# Nanobody replacements against a bacterial metallo-beta-lactamase domain protein

The nanobody covered a largely hydrophobic surface on a bacterial metallo-beta-lactamase domain-containing protein, spanning an N-terminal helix, several strands and neighboring loops. All structures and binding effects described here were computed, not measured.

Target sequence: MVEWSKAFGNIPIYIHEKDRDWVTRRDNSITFWQGKTHQLNRELTLINCGGHFAGGTVLHWGNGAEGKGILLSGDIIQVVADCRYVSFMYSYPNLIPMSAEQVDRIVEAVEPFAFDCIYSAFTHREVTQDAKEALHRSATRYKQAIEGEWSPAISPNSNH

Starting nanobody: QVQLQESGGGLVQAGGSLRLSCTASGRISINSIMGWFRQAPGKDREFVAAILLRSGSTDNAGSVKGRFTISRDNAKNTVYLQMNSLKPEDTAVYYCAALNVNLGGGLTLSDYWGQGTQVTVSS

Folding the sequences together gives this model.
Amino acid sequence: MVEWSKAFGNIPIYIHEKDRDWVTRRDNSITFWQGKTHQLNRELTLINCGGHFAGGTVLHWGNGAEGKGILLSGDIIQVVADCRYVSFMYSYPNLIPMSAEQVDRIVEAVEPFAFDCIYSAFTHREVTQDAKEALHRSATRYKQAIEGEWSPAISPNSNH
Amino acid sequence: QVQLQESGGGLVQAGGSLRLSCTASGRISINSIMGWFRQAPGKDREFVAAILLRSGSTDNAGSVKGRFTISRDNAKNTVYLQMNSLKPEDTAVYYCAALNVNLGGGLTLSDYWGQGTQVTVSS
């Protein structure tokens, strides 16, 4: 078993290589990584999902949720207020949505990993079971909405 | 910027119990994973237990499963390791560790380590 201490002992801040040009703080605590995934140890994997920054990253903890897996998604995959769906935003300050292609990229990036929970950036914004199914139905709803094809009358739960 | 302070180590007889505490000072994210590692003389540091502060989800090394329990008190920024049925082979310096996970605006990870507390289990 790769131990936490070997993966994290004096390990600097991890930043994806695609975001190198955004790094303003220069010190030896920053480690750049590249590729679609980077395994920190047997249990923790960084996943490049892209987004506003090309190196947008989520964290997968495979043993989390009693071995069913946990995704720590930050702003890349946001849990909405009802905690049954997630959503996506390219720029939160400017209220710019993601494209369908960007949403598909996020879903494809995390698909190989097992997870039952998604913890997004804010407390009380968690999907605590069946999170992969929630991601898939949310991506479908989101893409329909940005294409002008989604209607509340079609979704029996959207009129709560 | 985050500092970890262990306490609760000491000398205990085999079969006894001990509770370690680790308090984080500074800003630690609720999304952090905190845990315990141990190092016996002449051996590599090995994983003992970890907990996700946000949910309380835990992971334990097989060698301590059923005997050690990790828990947290988020109001006090403290994690605990309850060690029961102690054996002489549990003798080690126990280190608290935190993987600070910041999810706002993008993911960043930072690790922090305590100075260690000695646990000695006599036969």

Numbering runs sequentially along each chain, without an antibody scheme. Each mutant was built on and compared with the reference, the best design up to that point.

## Arg54 to Asn, Ser57 to Thr, Leu107 to Thr

Together, these replacements were predicted to disfavor binding. In CDR2, Arg54 had formed a salt bridge with target Glu126 and hydrogen bonds to the backbone of Ser120, Phe122 and Arg125, while Ser57 had bonded to target Ala65. In CDR3, Leu107 had rested on target Thr57, Val58 and Leu59. The mutant yielded no reliable pose, leaving the cause unresolved.

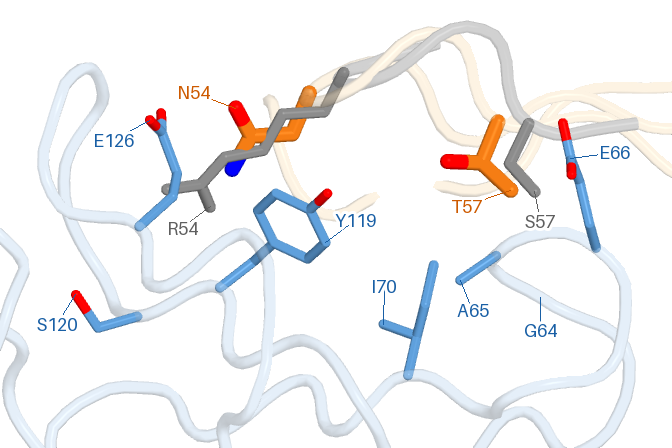
Arg54 to Asn and Ser57 to Thr near target Ala65, Tyr119 and Glu126, with old side chains gray, new ones orange and target residues blue. The close-ups each come from a single predicted structure, whose polar contacts are dashed; some don't hold up in repeat predictions, and the text doesn't count them.

## Leu109 to Ile

With this CDR3 replacement, predicted binding stayed flat. Leucine had only grazed the target, whereas isoleucine met target Leu46 and Leu59 and made a backbone hydrogen bond with Tyr14. The added contacts brought no evident benefit, and leucine stayed.

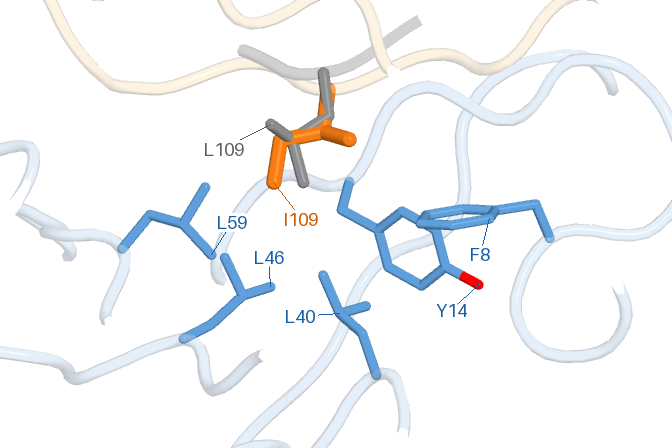
Leu109 to Ile beside target Tyr14, Leu46 and Leu59.

## Arg54 to His, Leu99 to Tyr

The computed result was a loss relative to the reference. Histidine hydrogen-bonded to target Glu126 but lacked arginine's salt bridge and backbone bonds. In CDR3, position 99 left target Trp4 and Phe8 for Asn41 and Leu44, and binder Ile33 and Phe37 also lost Trp4. Either disruption could have been responsible.

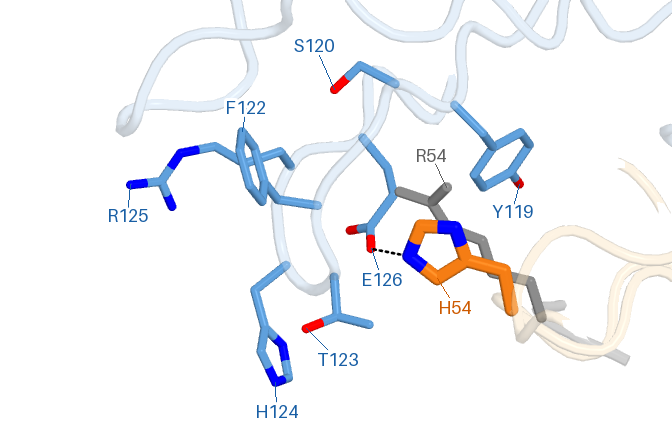
Arg54 to His among target Tyr119, Thr123 and Glu126.

## Leu109 to Phe, Ser110 to Asp

This mutant was predicted to be a far weaker binder. Both CDR3 residues had only brushed the target, around Ile13. No dependable pose emerged, so crowding by the ring and a cost from the new charge remained conjectures.

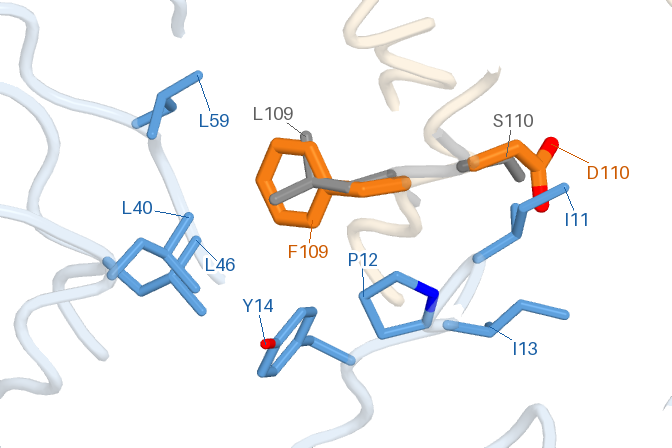
Leu109 to Phe and Ser110 to Asp near target Ile13, Tyr14 and Leu46.

## Ala97 to Leu, Leu107 to Ala

Modelling of this CDR3 pair indicated essentially unaltered binding, and the reference stood. Position 97 lost its contact with target Trp4, and Ala107 kept only Thr57. New contacts may have compensated: CDR1 reached target Ala121 and Thr123, and binder Leu103 picked up Leu59.

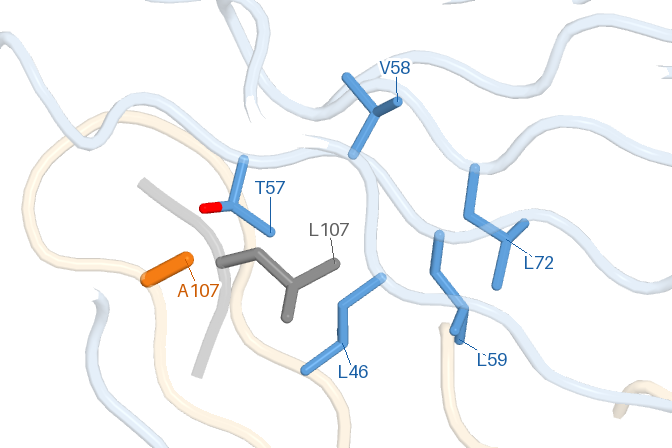
Leu107 to Ala over target Thr57, Val58 and Leu59.

## Arg54 to Tyr, Leu103 to Phe, Leu107 to Val

In silico, this combination looked like a downgrade. Tyr54 hydrogen-bonded to target Glu126 and the His124 backbone, but a neutral ring could not supply the salt bridge. In CDR3, Phe103 kept target Leu72 and Gly74 while trading Ala121 for Ser73, and Val107 retained only Thr57.

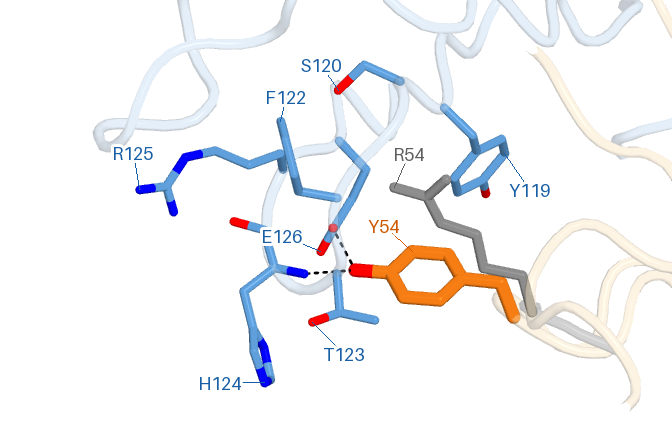
Arg54 to Tyr near target Tyr119, His124 and Glu126.

## Arg54 to Tyr, Leu107 to Phe, Asp111 to His

These replacements were computed to work against binding. They removed the arginine's charge, enlarged the residue over target Thr57 and changed a CDR3 neighbor of target Phe8. The pose was too uncertain to show which mattered.

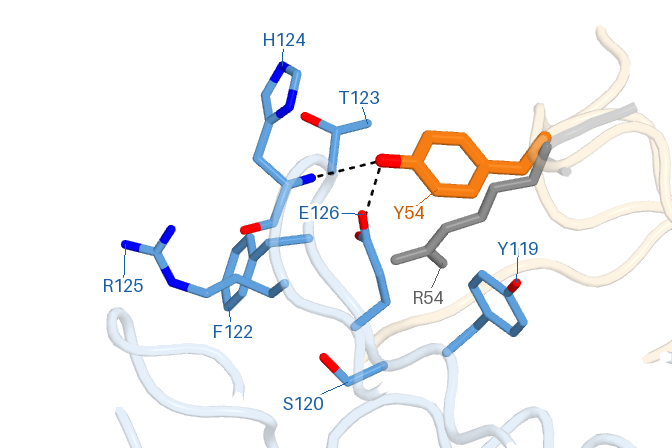
Arg54 to Tyr beside target Tyr119, Ser120 and Glu126.

## Gly106 to Pro

When this CDR3 replacement was applied, predicted binding went up. Glycine had made no consistent contact, whereas proline lay against target Phe53. Its ring added nonpolar surface and may also have stiffened the loop in a useful shape. The mutant became the reference.

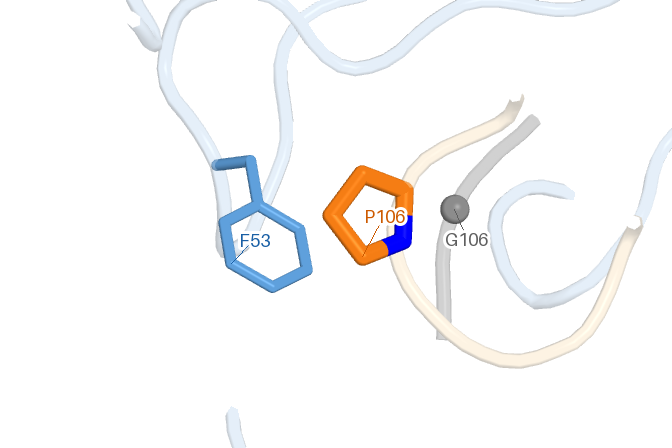
Gly106 to Pro beside target Phe53.

## Ser55 to Gly, Val101 to Ile, Gly105 to Arg

The modelled result was a gain over the reference, and all three replacements were kept. In CDR3, Gly105 had offered target Asp75 a backbone hydrogen bond; arginine formed a salt bridge with it and bonded to the backbone of Met89 and Tyr90. Ile101 kept valine's contact with target Leu59, while Gly55 in CDR2 largely withdrew from Tyr119. Binder Pro106 exchanged target Phe53 for Asp19. The arginine was a plausible contributor but was never tested alone.

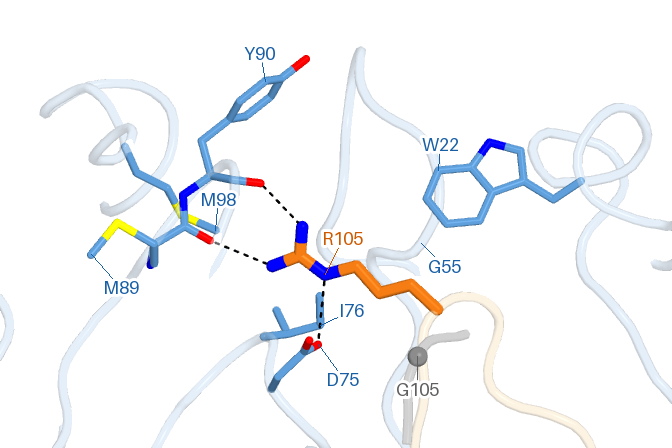
Gly105 to Arg among target Trp22, Asp75, Met89 and Tyr90.

## Ala50 to Ile, Asp111 to Ala

This mutant was predicted to be a stronger binder and became the reference. In CDR2, Ala50 had scarcely reached target Trp61; isoleucine packed against Trp4, Phe8 and Trp61. Asp111 had by now only skimmed the target, whereas alanine settled on Phe8, as did binder Ile33 and Phe37. Adding nonpolar bulk and removing a charge probably suited this aromatic patch, though their shares were not separated.

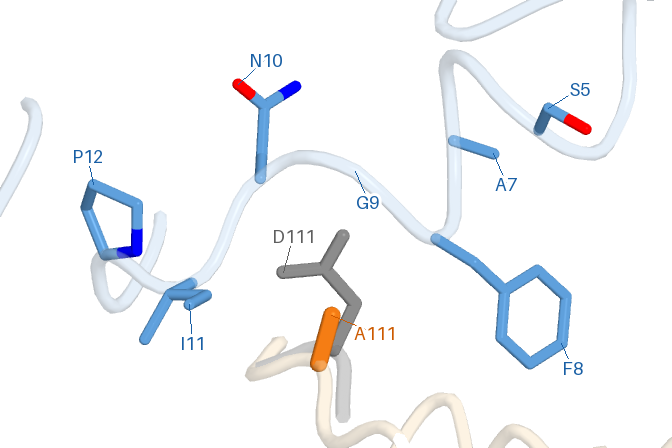
Asp111 to Ala near target Phe8, Gly9 and Pro12.

## Arg54 to Asp, Ile101 to Val

The calculation showed impaired binding for this pair. Asp54 still touched target Tyr119, but lost the backbone bonds and put a negative charge near Glu126. Val101 kept target Leu59, making the charge reversal the likelier cause.

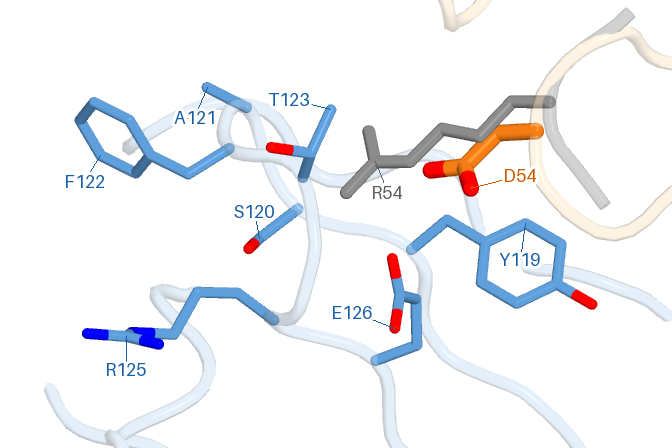
Arg54 to Asp near target Tyr119 and Glu126.

## Arg54 to Trp, Leu109 to Phe

Checked computationally, this pair looked like a major downgrade. In the current reference, Leu109 lay against target Tyr14, Leu40 and Leu46, with a backbone hydrogen bond to Tyr14. Both that fit and the arginine's polar network were at stake, but no trustworthy pose showed what happened.

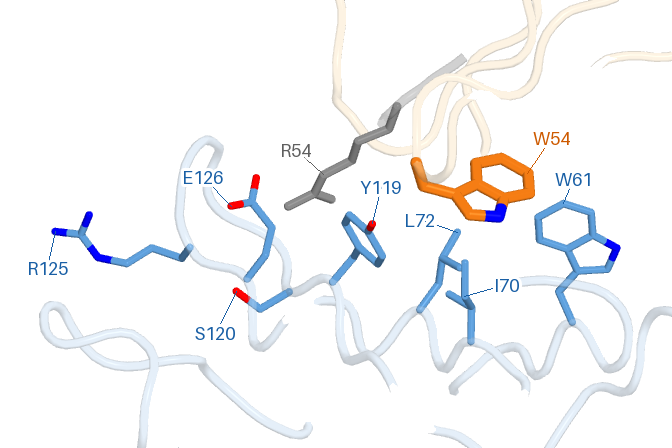
Arg54 to Trp near target Trp61, Tyr119 and Glu126.

## Ile50 to Ala, Leu103 to Pro

These replacements were predicted to disfavor binding strongly. Ala50 gave up the aromatic patch apart from a glancing contact with target Trp4. Pro103 kept target Gly74 but exchanged Leu72 for Ala121. Lost hydrophobic packing at either site, or a proline-constrained backbone, could have explained the drop.

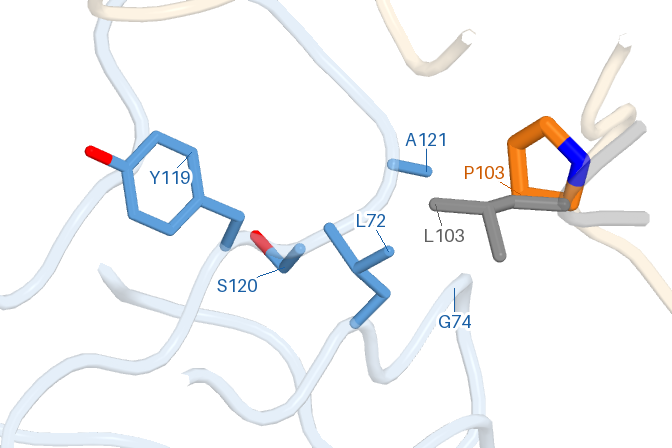
Leu103 to Pro beside target Leu72, Gly74 and Ala121.

## Leu107 to Pro, Leu109 to Phe

With this pair applied, computed binding fell sharply. Pro107 lost target Val58, Phe109 lost Leu40 and the backbone bond to Tyr14, and binder Thr108 left target Ile15. This stretch of CDR3 appeared to fit less well along the target's strands. Every mutant carrying Phe109 had fared far worse, although each also bore another replacement.

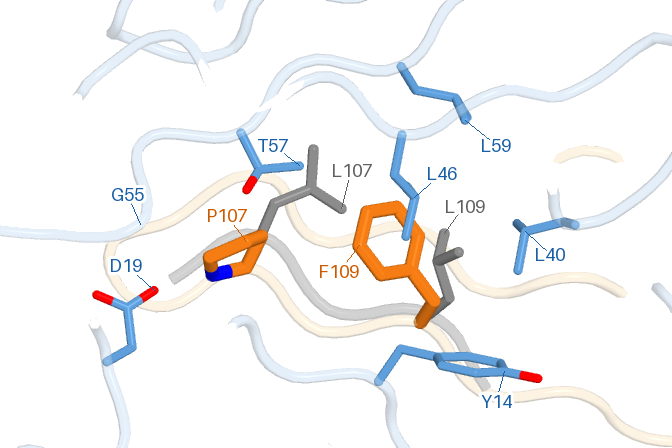
Leu107 to Pro and Leu109 to Phe near target Tyr14, Leu46 and Thr57.

## Asn31 to Gln, Leu52 to Phe, Leu107 to Val

The predicted result was a loss against the reference. In CDR1, Asn31 had grazed target Leu72, whereas glutamine reached Ala121. In CDR2, Phe52 gained target Trp4 and Leu44 but left Tyr119, and Val107 lost Val58. The larger ring may have displaced its neighbors: binder Ile50 lost target Trp61, and Ser57 and Asp59 lost their hydrogen bonds to target Ala65 and Asn63.

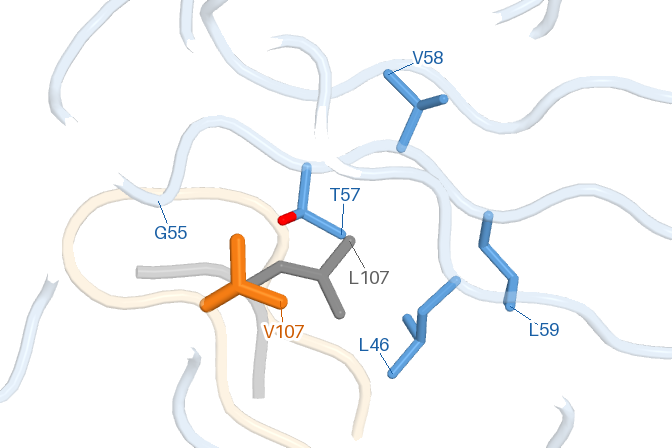
Leu107 to Val over target Thr57, Val58 and Leu59.

## The resulting design

The best design carried Ala50 to Ile, Ser55 to Gly, Val101 to Ile, Gly105 to Arg, Gly106 to Pro and Asp111 to Ala. It was predicted to bind far better than the starting nanobody, with a confidently modelled interface.

Final nanobody: QVQLQESGGGLVQAGGSLRLSCTASGRISINSIMGWFRQAPGKDREFVAIILLRGGSTDNAGSVKGRFTISRDNAKNTVYLQMNSLKPEDTAVYYCAALNINLGRPLTLSAYWGQGTQVTVSS

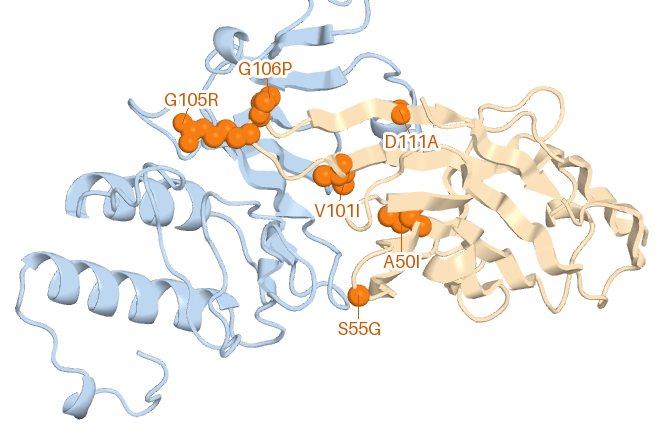
The final complex, with the target pale blue, the binder pale orange and side chains that differ from the start as orange spheres.

## What the target wanted from a binder

The predictions favored nonpolar cover for target Trp4, Phe8 and Trp61, supplied by binder Ile50 and Ala111 with Ile33, Phe37, Leu52 and Leu99. They also favored arginine at binder position 54, long and positively charged enough to engage target Glu126 and the nearby backbone together. Every mutant lacking it did worse, though none changed it alone.

Along the target's strands, the favored CDR3 had aliphatic side chains at 101, 103, 107 and 109, with some tolerance for Ala107 and Ile109. Pro106 was the only predicted gain isolated to one replacement. It and Arg105 ended up against target Trp22; the Asp75 salt bridge was absent from the final model and should not be counted on.

The predictions argued against an acidic residue facing target Glu126 and against phenylalanine at binder position 109. More tentatively, since these came only in combinations, they disfavored aromatics at 52, 99, 103 and 107, proline at 103 or 107, and shrinking Ile50.